The starting design is a 67-residue minibinder with two helices joined by a loop, and its target is a bacterial KilA-N DNA-binding domain-containing protein. All the structures and outcomes here are model predictions, and none comes from an experiment.

Target sequence: MKITIPAEIVEERIFLIRGVKVMIDRDLAELYGVETKYLNRQVKRNIDRFPKEFMLQLSLEEKNELVTNWHRFESMKHSTKLPYGFTENGVAMLATVLRSDRAIKISIHIIKTFVKLRQVISTHKELASQLSKLEDKVDNHDSSIKAIFEAIQQLLEQPKKSRKRIGYKINER

Starting design: MSEETKRKIRLDYRNARILKREIRILENKLDTHPLSKEESASIKTRIGLKEFEARAYEFEAEELEEQ

Backbone model:
């Protein structure tokens, strides 16, 4: 290897836009070590490999939210171009169109982060479901027991770190 | 190298070969069937994802061989 990218750096670059987790084209270009225009040219040349489930283009409002809340995007303030966001499968496809072992290696790390974030959310949802089922089994018992289950469920539904919806407000860290 | 590691390497390369065979079948379909634009695009995306996955298996096997 070895290109080792800290998980925190990758996590900070995943945004929630229209309910979908994505990474922005210029962040991907930086991680891959290529220019954003080169990355976008390869996507354009292979556009039939990027259905809507693989990438989306940010609206003007979404771009402005990035620029307002994230200093690294300040340079986009003066550009008329609307950036693209790539989903987990979009990142995998991008690695193949770039035709580079470096892009493959980096994309594996990025995709592992998408999977990790999905598992955390799924685990909390599954635990909440199991707690609800358990609460049903112990229903009609002491109110103190019921209060304990409710407290545990509240702990499991903790707010996620900073994956705020783009198009209104972006939170860093 | 442990026998378990050798087995993992063989399985990784086997999985990559299976994916490459699937890719060739899909490529042949692109060449030999009358397909709509939507059908062709769908097959091309399936090929691309399988290409990524096959290369990921090969990469894992290569890393294990370097241990």
């Amino acid at each position: 290897m070895k290109i080792t990218i800290p998980a925190e750096i990758v996590e900070e670059r995943i945004f929630l836009i229209r309910g979908v987790k994505v990474m922005i084209d210029r962040d991907l270009a930086e991680l891959y070590g290529v220019e954003t225009k080169y990355l976008n040219r390869q996507v354009k040349r292979n556009i039939d490999r990027f259905p809507k489930e693989f990438m989306l283009q940010l609206s003007l409002e979404e771009k402005n939210e990035l620029v307002t809340n994230w200093h690294r995007f300040e340079s986009m303030k003066h550009s008329t171009k609307l950036p693209y966001g790539f989903t987990e499968n979009g990142v995998a496809m991008l690695a193949t169109v770039l035709r580079s072992d470096r892009a493959i290696k980096i994309s594996i790390h990025i995709i592992k982060t998408f999977v990790k974030l999905r598992q955390v959310i799924s685990t909390h949802k599954e635990l909440a479901s199991q707690l609800s089922k358990l609460e049903d089994k112990v229903d009609n018992h002491d109110s103190s027991i019921k209060a304990i289950f409710e407290a545990i469920q509240q702990l499991l539904e903790q707010p996620k770190k900073s994956r705020k919806r783009i198009g209104y407000k972006i939170n860093e860290r | 190298m442990s026998e378990e590691t050798k087995r993992k390497i063989r399985l990784d390369y086997r999985n990559a070969r299976i994916l490459k065979r699937e890719i060739r079948i899909l490529e042949n379909k692109l060449d030999t069937h009358p397909l709509s634009k939507e059908e062709s695009a769908s097959i091309k995306t399936r090929i691309g994802l399988k290409e990524f996955e096959a290369r990921a298996y090969e990469f894992e096997a290569e890393e294990l061989e370097e241990q």

The binder lays its second helix across a mostly helical face of the target. At one end, binder A41 touches target D48, which also forms a salt bridge with binder K44. Binder T45 and L49 cover target F54 and M93, while binder F52 sits among target A92, A95, T96, I104, S107, I108 and I111. Binder E51 and R55 form salt bridges with target R49 and D101, respectively. Farther along, binder A56 meets target I108, and binder F59 meets target K105.

The first mutant combines G48A, E51R and F52L. Binder G48 only grazes target R49, M93 and T96, E51 pairs with target R49, and F52 fills the largely nonpolar pocket around target A95 and I108. For this mutant, binding is predicted to deteriorate sharply. No reliable bound arrangement emerges. Crowding at position 48, charge repulsion at 51 and loss of the ring at 52 are all plausible causes, but they cannot be separated here.

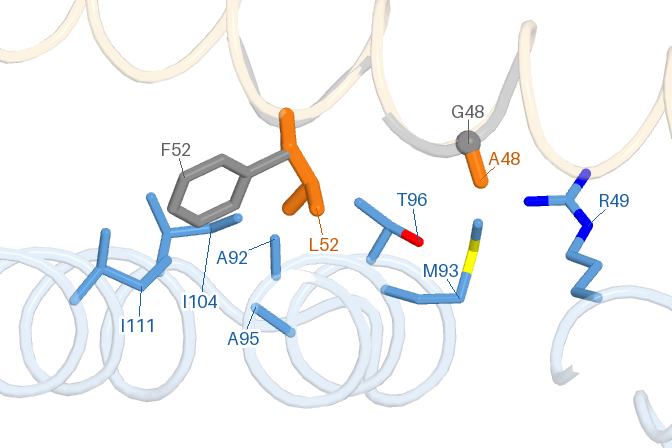
F52L and G48A are overlaid on the earlier pose near target R49, M93, T96 and I104, with old side chains gray, new ones orange and target residues blue. Throughout, dashed lines are the polar contacts of just the one model drawn; a bond that most other predictions lack is treated as absent in the text.

R55K changes the arginine that pairs with target D101 and leans on target I104. The predicted result for binding is parity with the working design, so R55 stays. Lysine makes both of the same contacts, suggesting that either long, positive side chain can serve.

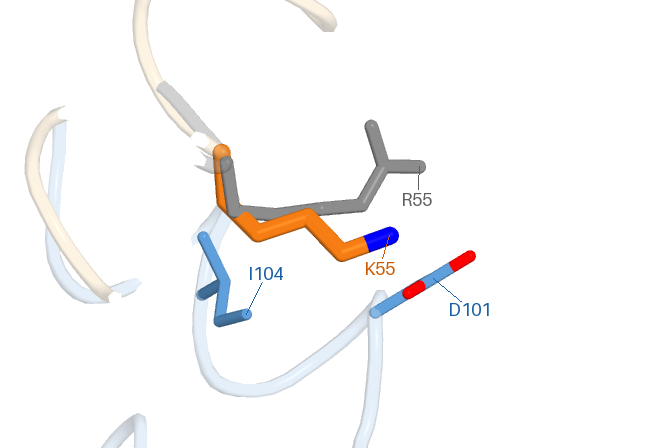
R55K is shown with target D101 and I104.

L49M replaces a leucine lying against target F54, N89 and M93. With it, the binder likely ranks above the working design, and the replacement is carried forward. Methionine keeps those neighbours and also reaches target A92, although binder T45 loses touch with target M93. Its flexible, unbranched chain may follow this surface more closely.

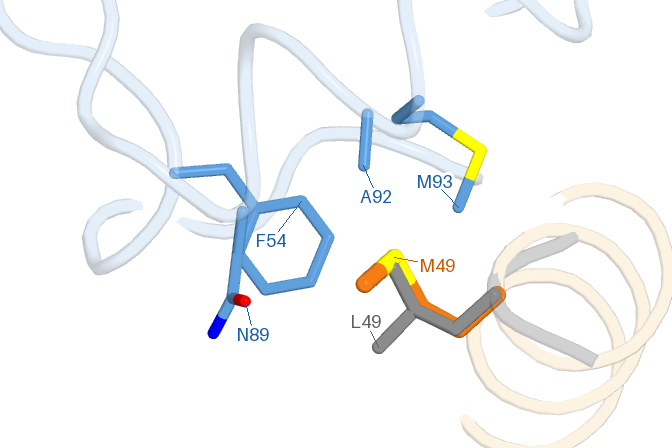
L49M is shown with target F54, N89, A92 and M93.

Next come F52L, A56G and F59I together. Binder F52 occupies its pocket, A56 touches target I108, and F59 now rests against target D101, I104 and K105. It would seem that this combination leaves predicted affinity far lower. The mutant cannot be placed on the target with any certainty. Smaller side chains could leave gaps, and glycine could loosen the helix, but no single replacement can be blamed.

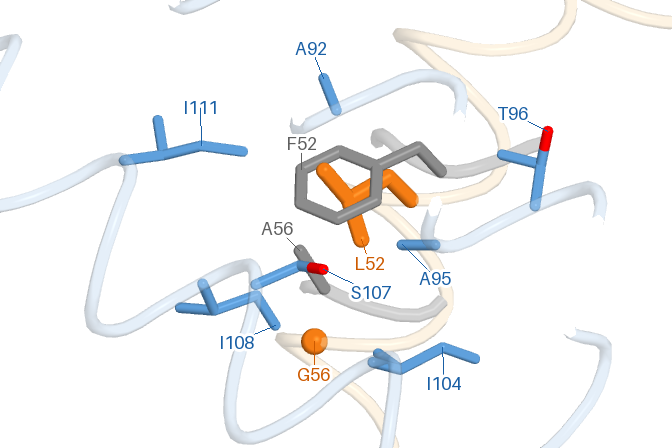
F52L and A56G are shown with target residues including A95, I104, I108 and I111.

R55I puts a branched hydrocarbon where arginine contacts target D101 and I104. Binding is expected to weaken greatly relative to the working design. Isoleucine still touches target I104, but the salt bridge is gone. Binder F52 also loses target I104, and binder F59 trades target D101 and I104 for I108. The charge pair may therefore help position the neighbouring side chains as well.

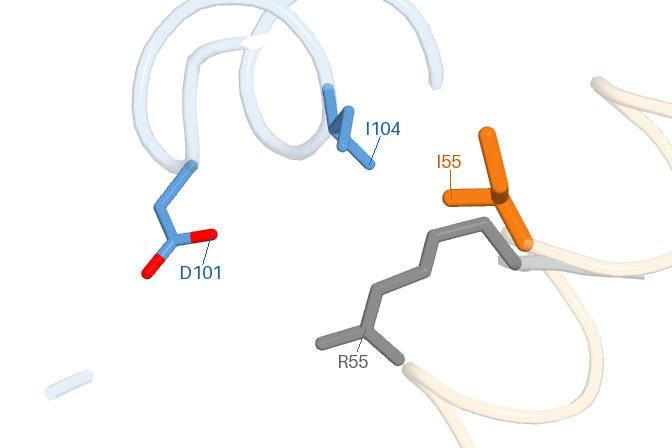
R55I is shown beside target D101 and I104.

F59G removes the ring lying against target D101, I104 and K105. The computed result is a loss of binding relative to the working design. Glycine makes no lasting target contact, so the cost likely comes from lost packing, perhaps along with a less stable helix.

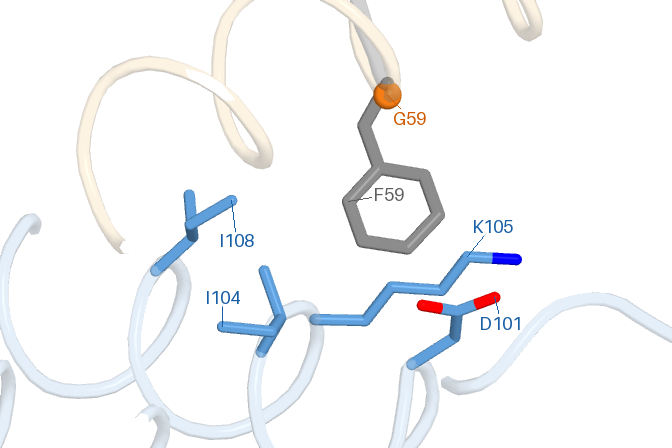
F59G is shown with target D101, I104, K105 and I108.

F59I alone swaps that same ring, with the same neighbours, for a smaller aliphatic group. This mutant ranks above the working design in predicted binding and takes its place. Isoleucine keeps target I104 and K105 and no longer touches D101. A compact nonpolar group may suit I104 and the hydrocarbon stem of K105 without crowding the acid. This also points suspicion toward F52L and A56G in the earlier combination.

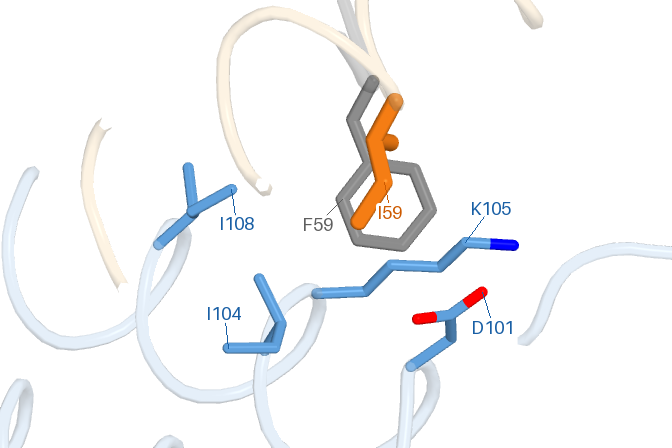
F59I is shown with target D101, I104, K105 and I108.

S36G alters a binder loop residue that has no stable contact with the target. It appears to leave predicted affinity where it was, and serine stays. Glycine makes no contact either, which probably explains the indifference.

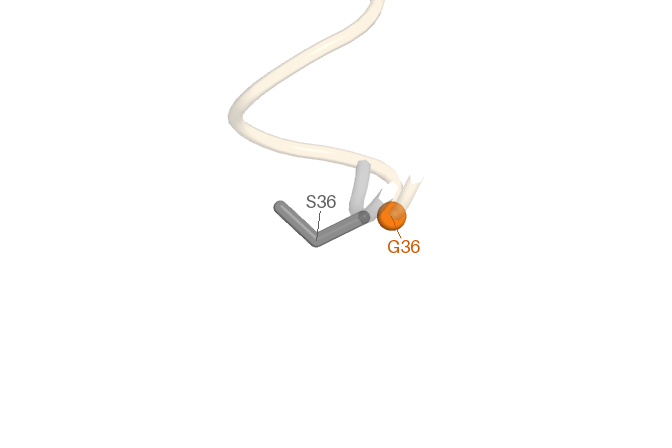
S36G is shown with no target residue close enough to draw.

K29I changes a lysine on the binder's first helix that does not engage the target. Modelled binding persists essentially unchanged, and the working design stays as it is. Isoleucine also remains clear of the target, so its nonpolar surface presumably has nothing there to cover.

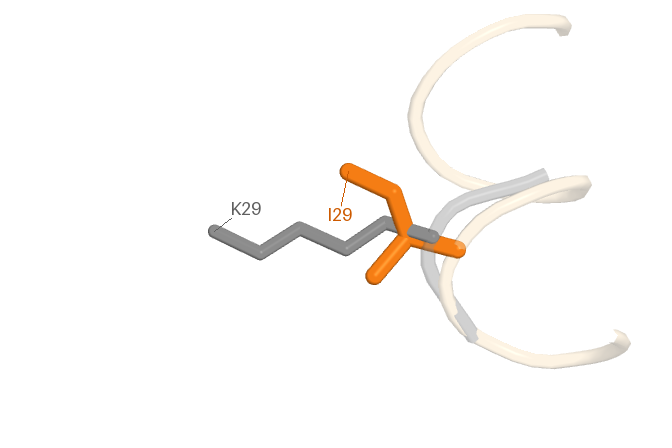
K29I is shown with no target residue in drawing range.

M49Y, E51Y and R55D arrive together. Binder M49 touches target F54, N89, A92 and M93, E51 contacts target R49 and T96, and R55 contacts target D101 and I104. The modelled result is a large loss of binding against the working design. No convincing pose is found. The replacements remove both charge pairs, put an acid near target D101 and add bulky rings, any of which could contribute.

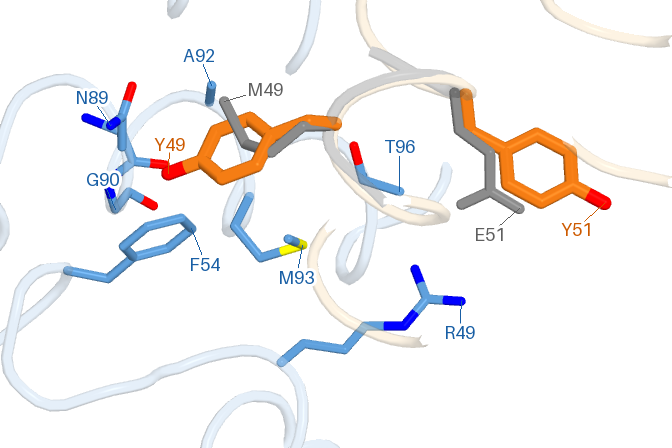
M49Y and E51Y are overlaid on the earlier pose near target R49, F54, N89, M93 and T96.

E22Q neutralizes a first-helix glutamate that has no steady partner on the target. With it, the binder likely ranks alongside the working design, and E22 is retained. Glutamine finds no partner either, so this charge seems to matter little.

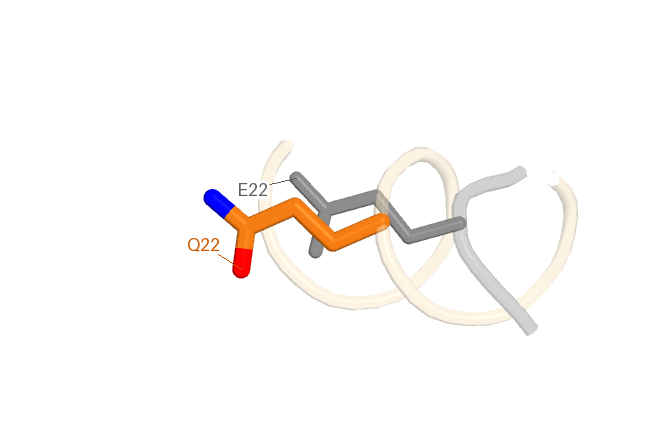
E22Q is shown with no target residue nearby.

R55H puts histidine in place of the arginine that pairs with target D101 and touches I104. It would seem to leave predicted affinity lower than the working design's. Histidine touches both residues and hydrogen bonds to D101, but forms no salt bridge. Being shorter and mostly uncharged, it is plausibly a partial substitute, which fits its standing between lysine and isoleucine.

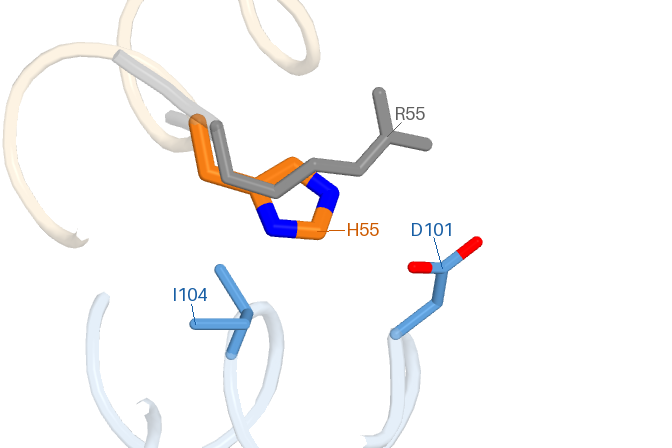
R55H is shown next to target D101 and I104.

E4A trims a glutamate near the binder's N terminus that makes no regular target contact. Binding is expected to stay about the same, and the replacement is not kept. Alanine likewise sits outside the interface, apparently with nothing to gain or lose.

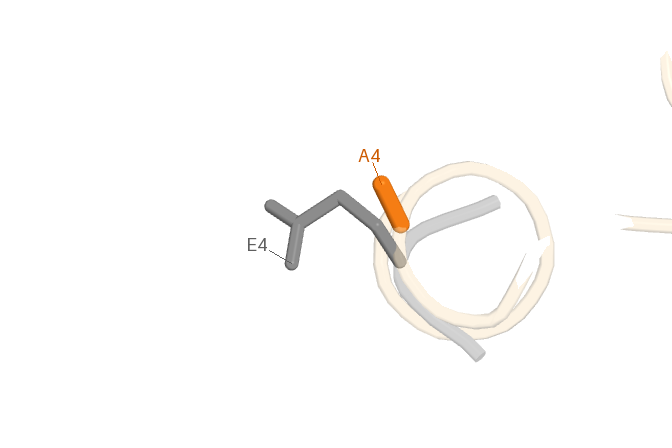
E4A is shown with no target residue near enough to include.

D12N, K29I and E53N change two first-helix residues and one on the second helix, none in steady contact with the target. The predicted result is a gain in binding, and all three enter the working design. The new residues make no steady contacts either, so the contacts do not explain the gain. K29I alone is neutral, which suggests a role for one or both of the others, or for the combination.

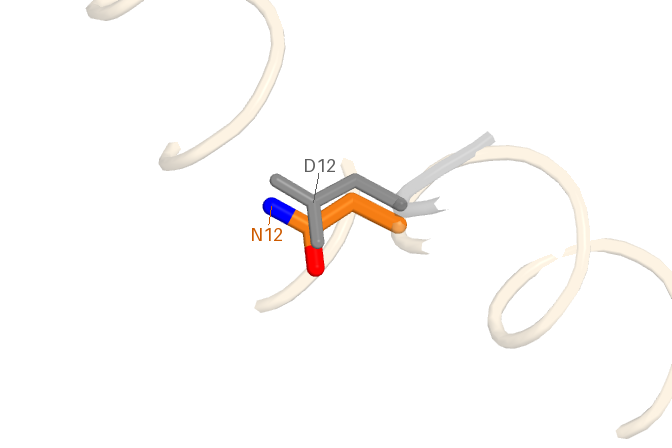
D12N is shown with no target residue in range.

A41E replaces the small side chain resting against target D48. With it, the binder likely ranks below the working design. Glutamate still touches D48, and bringing two negative charges together is the probable cost.

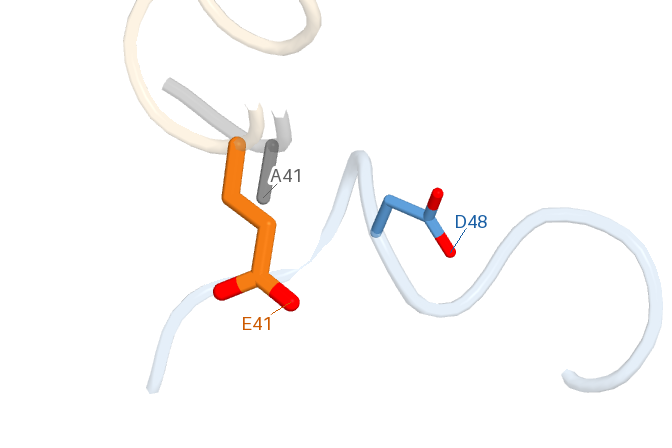
A41E is shown with target D48.

Another mutant carries A41N, G48L and M49Y. Binder A41 touches target D48, the backbone of binder G48 now hydrogen bonds to target T96, and M49 covers target F54, N89, A92 and M93. Together they appear to leave expected affinity far lower. There is no dependable complex to inspect. All three add bulk and may hold the helix off the target, though their individual shares are unknown.

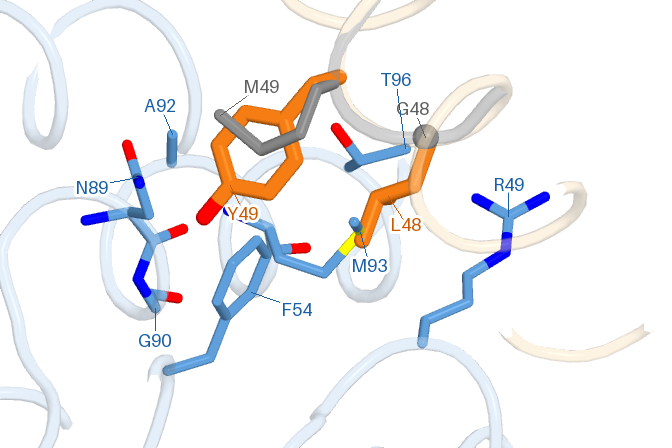
M49Y and G48L are overlaid on the earlier pose near target R49, F54, N89, M93 and T96.

F52I replaces the ring surrounded by target A92, A95, I104, S107, I108 and I111. For this mutant, predicted binding falls far below that of the working design. It has no well-defined bound position. Isoleucine is also nonpolar, so the pocket seems to need the size or flat shape of phenylalanine too.

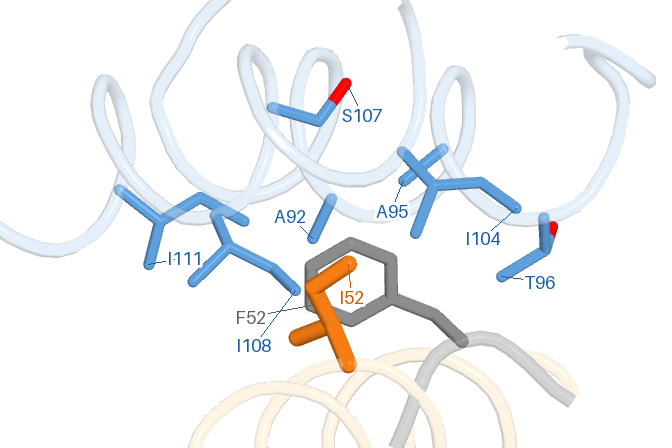
F52I is shown among target A92, A95, I104, I108 and I111.

H33Q changes a binder loop histidine with no persistent target contact. Computed binding comes out level with the working design, so histidine stays. Glutamine also makes no contact, consistent with a loop that contributes little directly.

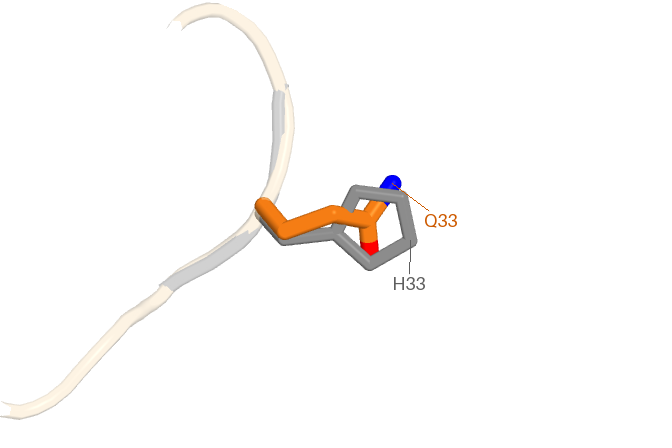
H33Q is shown with no target residue close by.

F52R puts a charged side chain in place of the ring in the pocket around target A95, I104 and I108. With it, the binder likely ranks far below the working design. No trustworthy pose results. Burying a charge among mostly nonpolar residues should be costly, on top of losing the ring's fit.

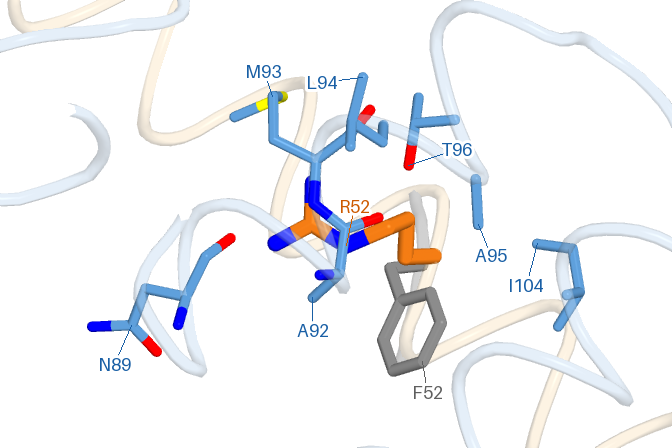
F52R is overlaid on the earlier pose near target A92, M93, A95, T96 and I104.

The best design overall carries L49M, F59I, and the jointly introduced D12N, K29I and E53N. It is predicted to bind far better than the starting design, and its interface is modelled with confidence.

Final design: MSEETKRKIRLNYRNARILKREIRILENILDTHPLSKEESASIKTRIGMKEFNARAYEIEAEELEEQ

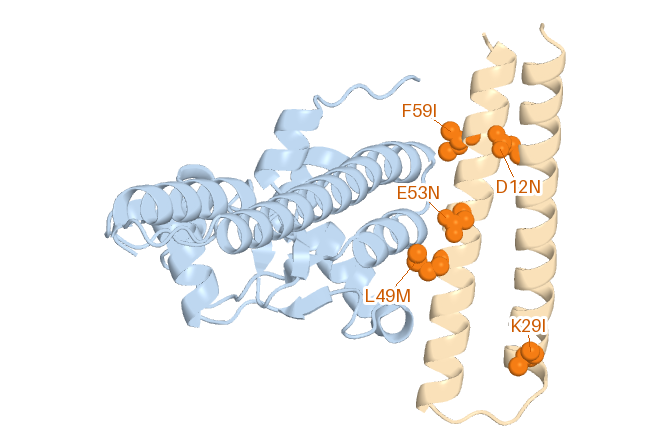
The final complex shows the target in pale blue and the binder in pale orange, with side chains that differ from the start as orange spheres.

For this target, the predictions favor a helix anchored by phenylalanine at binder position 52, in the pocket lined by target A92, A95, I104, S107, I108 and I111. They favor a long positive residue at 55, either arginine or lysine, to pair with target D101. Methionine is preferred to leucine at 49, against target F54, N89, A92 and M93, and isoleucine to phenylalanine at 59, against target I104 and K105. The best design also keeps small residues at binder positions 41, 48 and 56, T45 against target P51 and F54, and salt bridges from binder K44 and E51 to target D48 and R49, although of these only position 41 is tested alone.

The predictions argue against isoleucine or arginine at binder position 52, losing the positive charge at 55, glycine at 59, and an acid at 41 beside target D48. Extra bulk around binder positions 48 and 49 also looks risky, though that evidence comes only from combined replacements.